# Editing a minibinder against a PAS domain-containing protein

The target was a PAS domain-containing protein from Alphaproteobacteria.

Target sequence: MGTVALGPLGARLLSSFVSELAPRRIDTASPVSLLDAPENADAIALHDYWQSKRGERPMPDRRDIVPSELVRMLPSVAIIEVIDGGRDFRFRLFGSELATWMGCDRTGQRFSEMQPAPNVDLTPEQVQKRWVDVASGALAAARPIFPKAPVLTSGAVLTMHAVIMPLTAGGSEIEQLFGGAFVTSTPDGN

Starting binder sequence: SILLRKTIQMIAFLEGKGDNMSDAQREFLRNSIGLRDAILAGDEDATEYYKFMLREIAKRVRAEEN

Predicted complex (target, then binder):
Amino acid sequence: MGTVALGPLGARLLSSFVSELAPRRIDTASPVSLLDAPENADAIALHDYWQSKRGERPMPDRRDIVPSELVRMLPSVAIIEVIDGGRDFRFRLFGSELATWMGCDRTGQRFSEMQPAPNVDLTPEQVQKRWVDVASGALAAARPIFPKAPVLTSGAVLTMHAVIMPLTAGGSEIEQLFGGAFVTSTPDGN
Amino acid sequence: SILLRKTIQMIAFLEGKGDNMSDAQREFLRNSIGLRDAILAGDEDATEYYKFMLREIAKRVRAEEN
Repeated sequence: MGTVALGPLGARLLSSFVSELAPRRIDTASPVSLLDAPENADAIALHDYWQSKRGERPMPDRRDIVPSELVRMLPSVAIIEVIDGGRDFRFRLFGSELATWMGCDRTGQRFSEMQPAPNVDLTPEQVQKRWVDVASGALAAARPIFPKAPVLTSGAVLTMHAVIMPLTAGGSEIEQLFGGAFVTSTPDGN
Repeated sequence: SILLRKTIQMIAFLEGKGDNMSDAQREFLRNSIGLRDAILAGDEDATEYYKFMLREIAKRVRAEEN
């Protein structure tokens, strides 16, 4: 068996090729729907992780979430801070894969200041409302929710399966939302 | 296009490895061929699908190189 390593030429070709693979744009064309249970394997796994951490409590505390236990999923994970009892929200962690398919890194960004990604046919107010509605819904539910939505890129329709789950942060109130978003091909196996 | 040219170059390189490919590299090759065919067909939906798949598979290929 010869070497499976790419070598210097192969590594340069890969890097050059991957630089051309960025999505042209990412938007959503349809309202978010809520599933009763996660259908995507990674969403199931992240939900199972959250369940394993809460034990008998209604939800885990933020200290129960251990990044080293989530290495495979962490690029697709986000943590959202609840601000002023849900009057606003902020991304505290925004995985690198989320940044890739969403077209921007939203780490540290308040939902009230969110701008649409390039080529998205939404106003700032519309994109902010979508995210605030989802986060407010999770906060009000005080339990895991399982959003599902199309993700429209330059003519392509992908499916986002998300899970959003509450956390306390040293007290009894929900202070953070722990979630992930996992993008798959169209339903017919693409 | 630049994307098409680089796709064809990547395919040729990987095909030249023959049996000396990891599973991730074989998957990358299959999806690169899909991308080439989607671009040539003018199928923008398929093009974006294969771009997404190749980005995900590339993470595994890069991890093998470390």

All structures and outcomes described here came from computation, with no affinity measured.

## Asp45→Asn

With Asp45→Asn, the design was expected to be a stronger binder. Asp45, in the binder's third helix, had only grazed the target's Gly155, whereas asparagine packed against target Pro187. Elsewhere, binder Lys17 lost a hydrogen bond to the backbone of target Thr3, and binder Arg55 left target Thr100. Asparagine keeps the size of aspartate without its charge, which may have made it easier to settle against these target loops. This variant became the current lead.

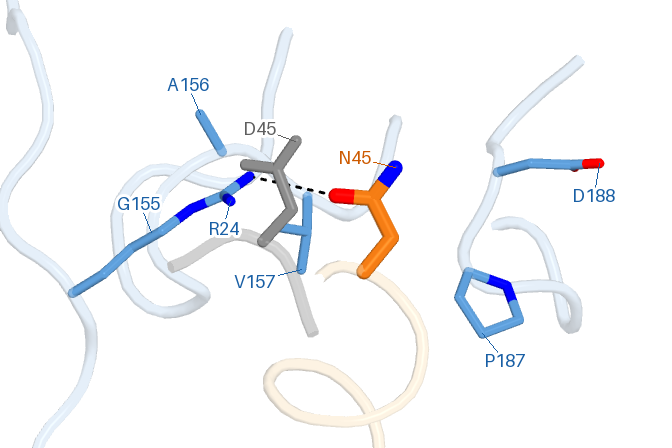
Asp45→Asn near target Gly155 and Pro187, with the old side chain in gray, the new one in orange and target residues in blue. Only one of the repeated predictions is pictured each time, with dashes for its possible hydrogen bonds; the text goes by what most predictions agree on, which may be fewer bonds.

## Lys51→Trp

Lys51→Trp was expected to make a much weaker binder. In the third helix, the lysine had packed on target Leu21 and hydrogen-bonded to the backbone of target Ala22. The variant could not be placed reliably on the target, so the cause was uncertain, though the rigid ring may have fitted poorly among its neighbours in this design. The edit was dropped.

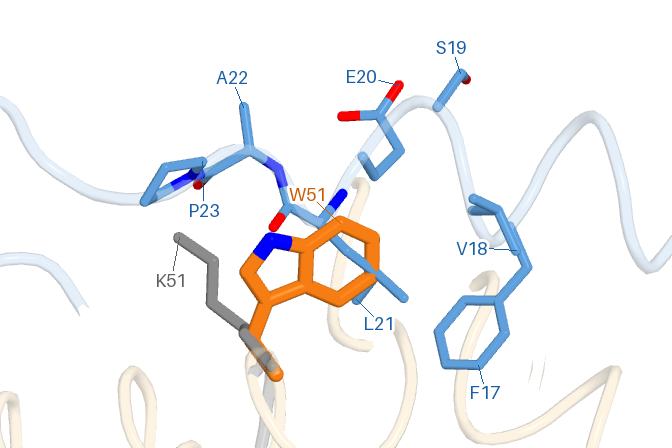
Lys51→Trp laid onto the earlier design's pose, beside target Leu21, Ala22 and Pro23.

## Phe52→Ile + Glu56→Gln

A much stronger binder was expected from Phe52→Ile + Glu56→Gln, both in the third helix. Phe52 had rested on the target's Trp101 and Ser154, while isoleucine kept Trp101 and reached Arg24 and Ile26. Position 56 packed on target Thr100 before and after, but shed a negative charge that had lain near target Glu97 in the starting design.

Binder Leu3, Met10 and Tyr49 also gained packing on target Phe17, Leu14 and Trp101, respectively, although binder Arg55 lost its packing on target Leu21. Better shape matching and reduced repulsion were both plausible, and neither edit could be credited alone. Both were carried forward.

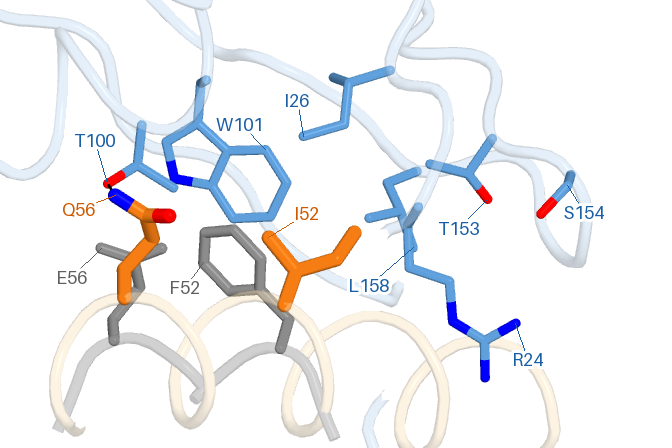
Phe52→Ile + Glu56→Gln with target Arg24, Ile26, Thr100 and Trp101.

## Glu27→Phe

The Glu27→Phe variant was expected to be a far weaker binder than the current lead. Glu27, in the second helix, had sat near the like-charged Glu97 of the target, and phenylalanine only brushed that residue. A nonpolar ring is a poor partner for a carboxylate, but so little contact did not explain so large a decline. Glutamate stayed.

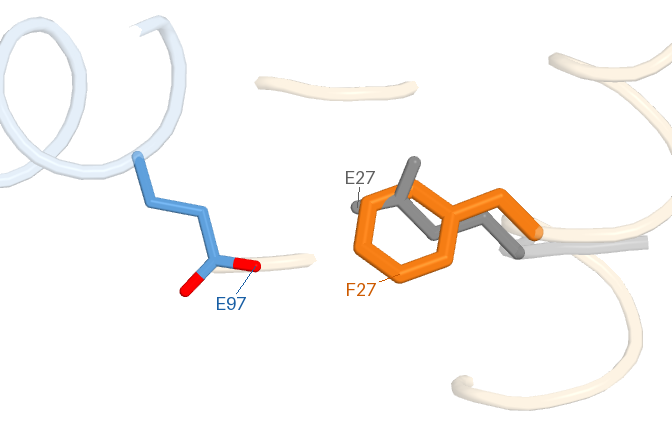
Glu27→Phe near target Glu97.

## Arg55→Leu

Arg55→Leu gave what was expected to be a stronger binder. The arginine, in the third helix, had hydrogen-bonded to the backbone of target Leu21 and packed on target Pro23. Leucine packed on the target's Leu21 and Arg24 instead, while binder Asn45 shifted from target Ala156 to Leu158. A compact nonpolar group probably suited Leu21 and avoided placing positive charge near Arg24, enough to outweigh the lost hydrogen bond. The edit joined the current lead.

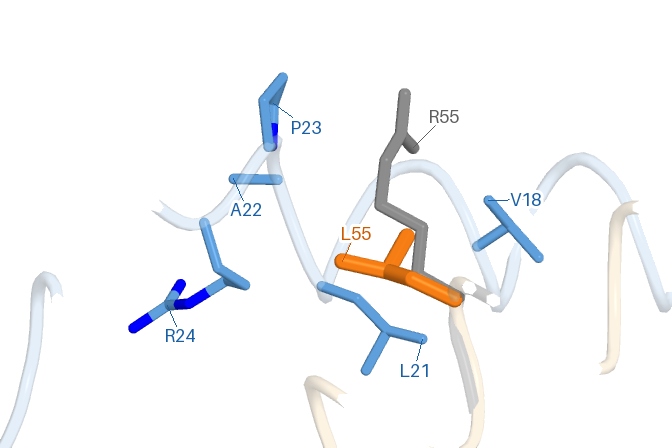
Arg55→Leu beside target Leu21, Pro23 and Arg24.

## Asn45→Asp

After Asn45→Asp, the design was expected to be a much weaker binder. Asn45 had packed on target Leu158 and Ser185, but aspartate held no lasting contact. Binder Glu48 also lost its salt bridge to target Arg24 and its hydrogen bond to target Thr153. The reversal agreed with the first variant and suggested that negative charge at position 45 unsettled this part of the interface. Asparagine was retained.

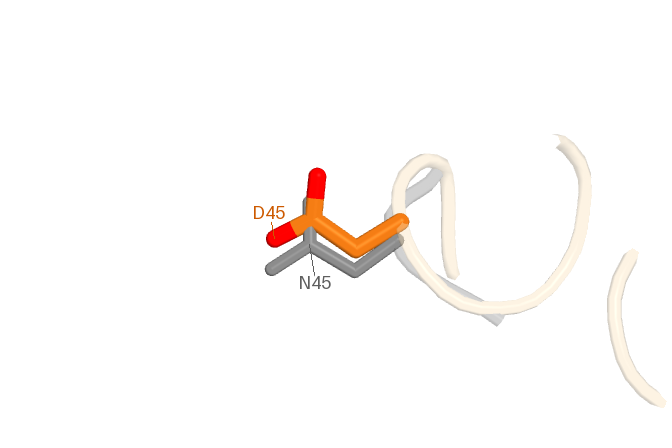
Asn45→Asp with the old binder laid onto the new pose and no target residue close enough to be drawn.

## Met10→Phe + Lys17→Arg

Met10→Phe + Lys17→Arg, both in the first helix, left the design expected to bind about as well as the current lead. Phenylalanine covered the same nonpolar target residues as methionine: Leu13, Leu14 and Phe17. Arginine kept the lysine's hydrogen bond to the backbone of target Ala5 but lost the one to Thr3 and the packing on Val4. Binder Phe13 also left target Leu6. The edits may each have been neutral or may have offset each other, and the pair was set aside.

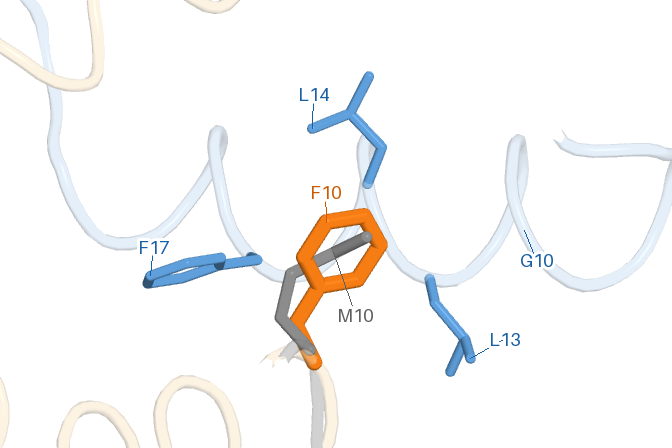
Met10→Phe against target Leu13, Leu14 and Phe17.

## Leu55→Val

Little change in binding was expected from Leu55→Val. Valine packed on target Leu21 and Arg24 just as leucine had. Elsewhere, binder Tyr49 gained a hydrogen bond to target Glu97, and binder Ile2 lost contact with target Glu20. Position 55 seemed to accept either aliphatic side chain, and the current lead kept leucine.

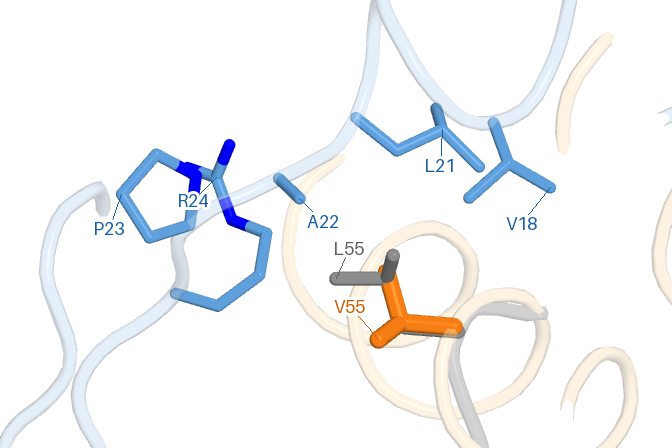
Leu55→Val beside target Leu21 and Arg24.

## Glu48→Gln + Arg62→Ile

Together, Glu48→Gln + Arg62→Ile in the third helix were expected to produce a far weaker binder. Glu48 had formed a salt bridge with target Arg24, along with hydrogen bonds to the target's Thr153 and the backbone of Ser154 and Gly155. Glutamine lost these and packed on target Trp101 as the binder shifted, and binder Asn45 left target Leu158 and Ser185.

Position 62 made only glancing contact with the target's helix around Leu14, before and after. Loss of the charged anchor at position 48 was therefore the likelier cause, though it was not tested alone. Neither edit was kept.

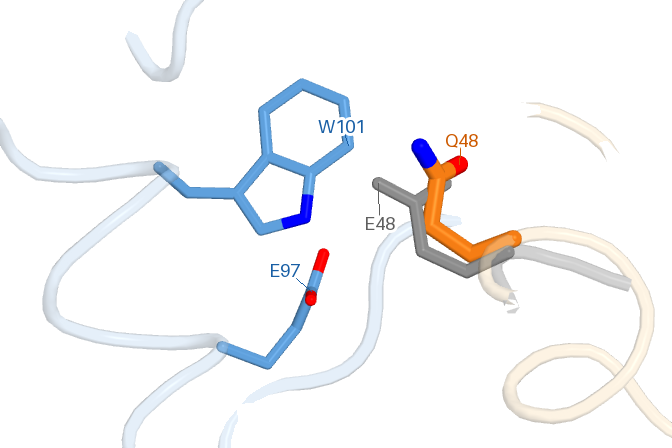
Glu48→Gln near target Glu97 and Trp101, with the old binder laid onto the new pose.

## Lys6→Ala

The Lys6→Ala variant was expected to be neither a stronger nor a weaker binder. In the first helix, Lys6 had hydrogen-bonded to target Ser16, formed a salt bridge with target Glu20 and packed on target Phe17. Alanine kept only the Phe17 contact, while binder Leu3 gained packing on Glu20. The lysine's polar bonds may have added little net benefit, as often happens when water competes for them. The current lead was unchanged.

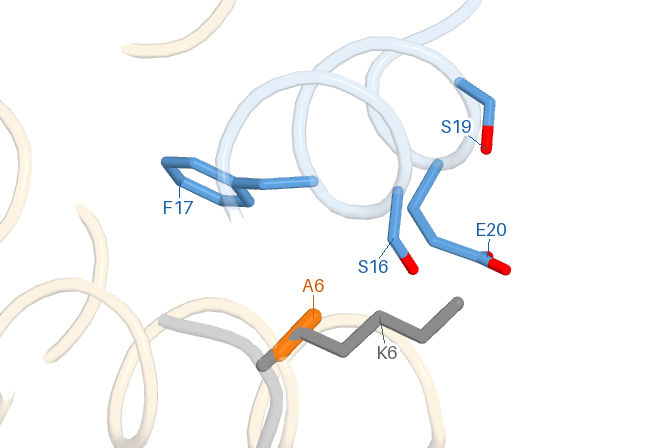
Lys6→Ala facing target Ser16, Phe17 and Glu20.

## Ile2→Met

With Ile2→Met, a binder of similar strength was expected. Both side chains packed on target Glu20 from the start of the first helix. The longer, more flexible methionine found no new partner, so isoleucine remained.

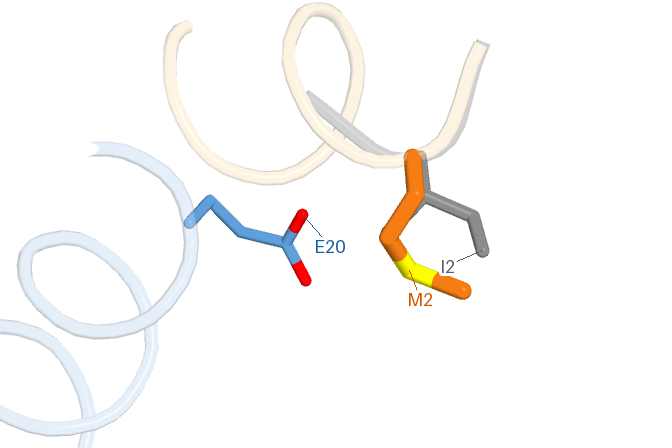
Ile2→Met beside target Glu20.

## Met10→Phe + Lys51→Trp

Met10→Phe + Lys51→Trp was expected to yield a stronger binder. Phe10 again covered the target's Leu13, Leu14 and Phe17. Lys51 had packed on target Leu21 while lying near the positive charge of target Arg24. Tryptophan removed that repulsion, packed on the target's Leu21, Ala22 and Arg24, and hydrogen-bonded to the Ala22 backbone. Binder Leu3 gained packing on target Glu20 and Leu21, while binder Glu48, Tyr49 and Leu55 gave up contacts with target Ser154, Leu158 and Arg24, respectively.

Tryptophan at position 51 had fared very differently before, when the binder still carried Met10, Phe52, Arg55 and Glu56. The changed surroundings may have let the ring fit, but its share of the gain could not be separated from that of Phe10. Both edits entered the current lead.

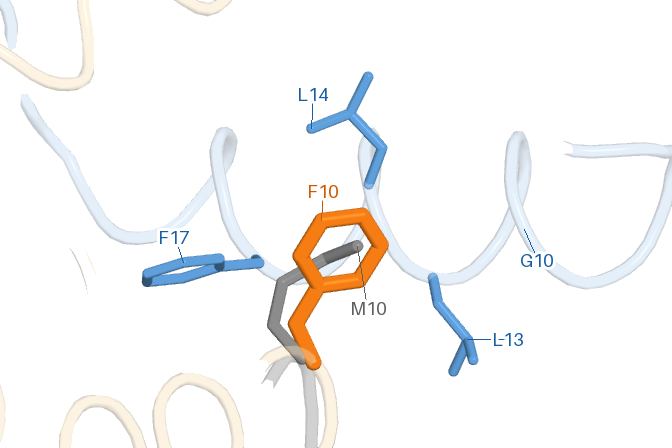
Met10→Phe with target Gly10, Leu13, Leu14 and Phe17.

## Lys6→Tyr

A far weaker binder was expected after Lys6→Tyr. The lysine had engaged the target's Ser16, Phe17 and Glu20, but the variant had no dependable bound arrangement. Since alanine had been tolerated in an earlier lead, the bulk of tyrosine seemed a likelier problem than the missing salt bridge alone. Lysine stayed.

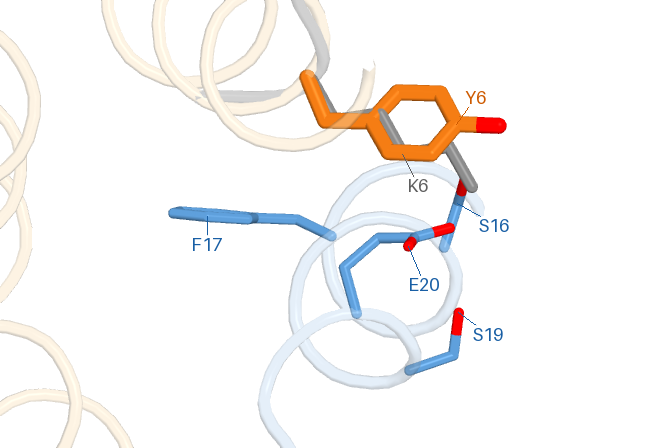
Lys6→Tyr laid onto the earlier design's pose, near target Ser16, Phe17 and Glu20.

## Asp43→Leu + Trp51→Phe

The variant carrying Asp43→Leu + Trp51→Phe was expected to be a much weaker binder. Its position on the target was uncertain. Asp43, in the loop before the third helix, had made no persistent target contact, whereas Trp51 had lain against the target's Leu21, Ala22 and Arg24. Phenylalanine is smaller and cannot donate a side-chain hydrogen bond to the Ala22 backbone, but leucine could also have disturbed the binder's loop. Both edits were discarded.

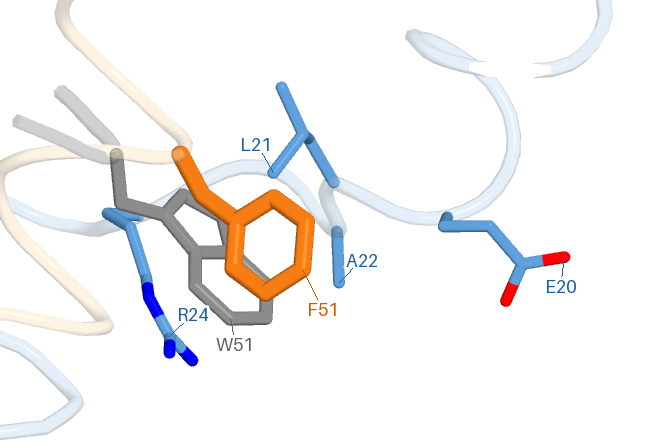
Trp51→Phe laid onto the earlier design's pose, beside target Leu21, Ala22 and Arg24.

## Lys6→Gln + Asn45→Arg

Lys6→Gln + Asn45→Arg was expected to make the design a far weaker binder. No trustworthy complex emerged. Glutamine removed the charge that had paired with target Glu20, and arginine put a long, charged chain where asparagine had packed on target Leu158 and hydrogen-bonded to the backbone of target Ser185. The earlier tolerance of Lys6→Ala pointed tentatively to position 45. The current lead kept both of its residues.

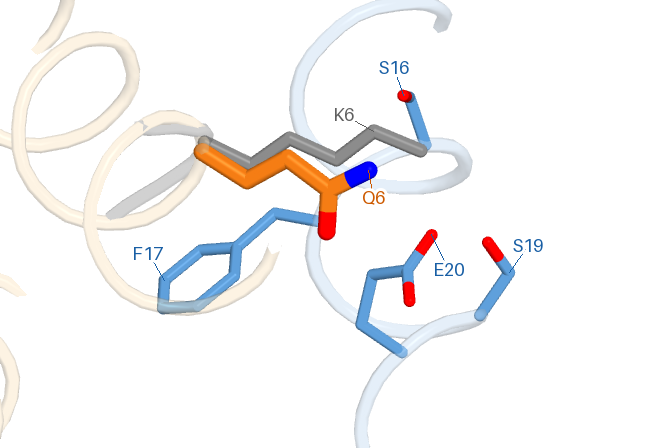
Lys6→Gln laid onto the earlier design's pose, facing target Ser16 and Glu20.

## Ile2→Ser + Tyr49→Asp

From Ile2→Ser + Tyr49→Asp, a much weaker binder was expected. Ile2 had touched only target Glu20, while Tyr49, in the third helix, had packed on target Trp101 and Val183. The model could not place the variant with confidence. Putting a carboxylate against that nonpolar surface, near target Glu97, was plausibly the greater cost, although the edits were not separated. Neither was carried forward.

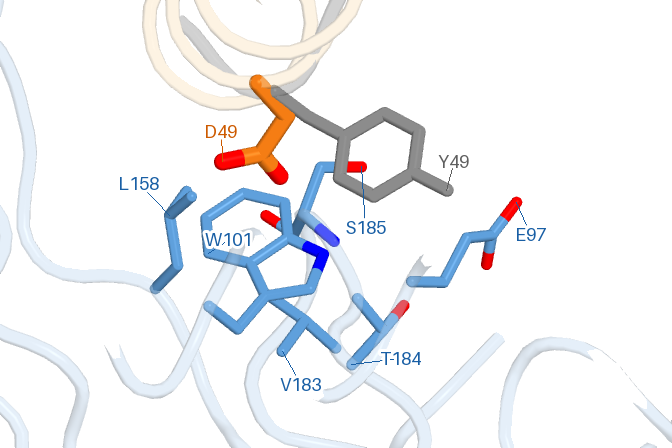
Tyr49→Asp laid onto the earlier design's pose, near target Glu97, Trp101 and Val183.

## Glu27→Arg

Glu27→Arg left the expected binding strength essentially unchanged. In the current lead, Glu27 had no stable target contact, and arginine formed a salt bridge with target Glu97. The cost of immobilizing a long side chain and displacing water may have cancelled the attraction. The edit was not adopted.

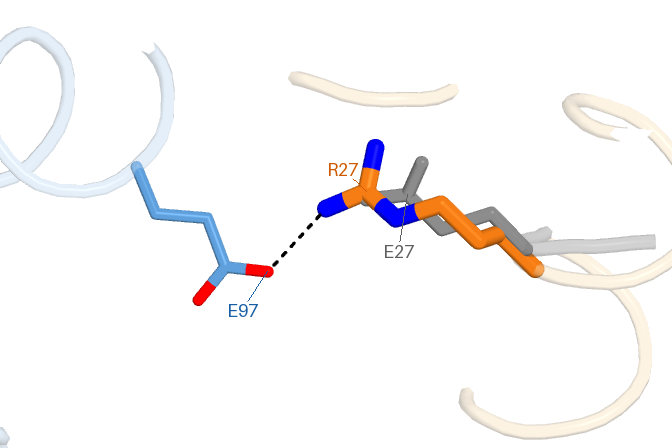
Glu27→Arg near target Glu97.

## Asn20→Asp + Asp43→Leu

With Asn20→Asp + Asp43→Leu, the design was expected to be a far weaker binder. Asn20, in the loop after the first helix, had packed on target Thr3, while Asp43 had no regular target partner. The variant lacked a reliable bound structure, and these sparse contacts did not explain why. Asp43→Leu had now appeared in two such variants, hinting at a role for aspartate in the binder's fold without proving one. The pair was dropped.

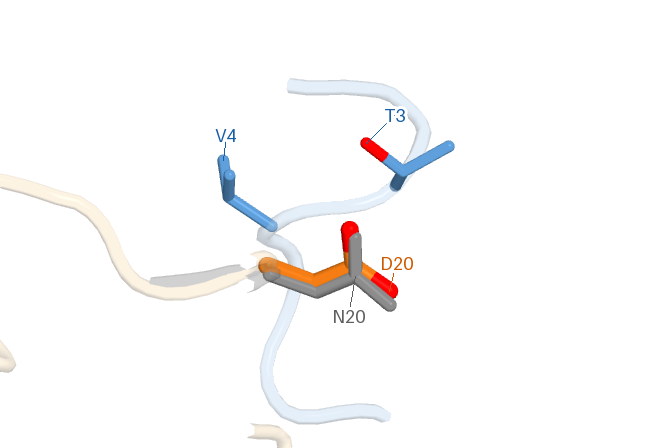
Asn20→Asp laid onto the earlier design's pose, beside target Thr3 and Val4.

## The resulting design

The best design overall carried Met10→Phe + Asp45→Asn + Lys51→Trp + Phe52→Ile + Arg55→Leu + Glu56→Gln. It was expected to be a much stronger binder than the starting design, and its interface was predicted with confidence.

Final binder sequence: SILLRKTIQFIAFLEGKGDNMSDAQREFLRNSIGLRDAILAGDENATEYYWIMLLQIAKRVRAEEN

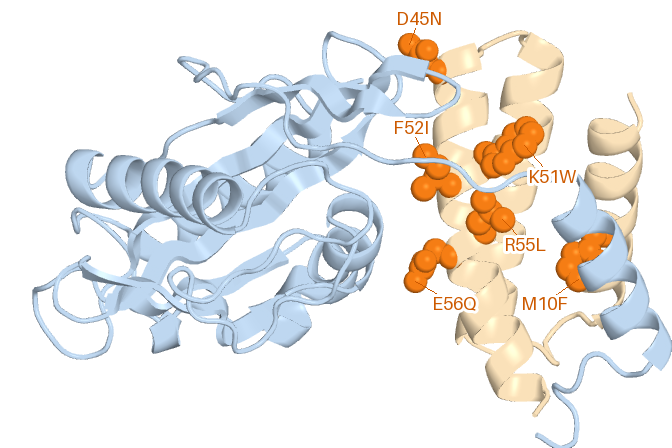
The whole final complex, with the target in pale blue, the binder in pale orange and side chains that differ from the start as orange spheres.

## What the predictions favored for this target

The predictions favored nonpolar cover over the target's Leu13, Leu14 and Phe17, supplied by binder Leu3, Phe10, Phe13, Phe28 and Leu35. Binder Lys17, Gln25 and Glu65 added hydrogen bonds to the target backbone from Val4 to Leu6.

Most of the retained edits lay in the binder's third helix, where the predictions favored neutral asparagine at position 45 and a small to medium aliphatic residue at 55, against target Leu21. Isoleucine at 52 with glutamine at 56 suited the surface around target Ile26, Thr100 and Trp101. Tryptophan at 51 was favored only in the later design, alongside Phe10. Variants with paired edits also suggested keeping binder Glu48 for its salt bridge to target Arg24, and binder Tyr49 against target Trp101 and Val183.

The predictions argued against aspartate at binder position 45, tyrosine at 6 and phenylalanine at 27, and less directly against arginine at 45, aspartate at 49 and leucine at 43. They gave little reason to pursue salt bridges for their own sake, since neither removing the one to target Glu20 nor adding one to target Glu97 appreciably changed the expected binding.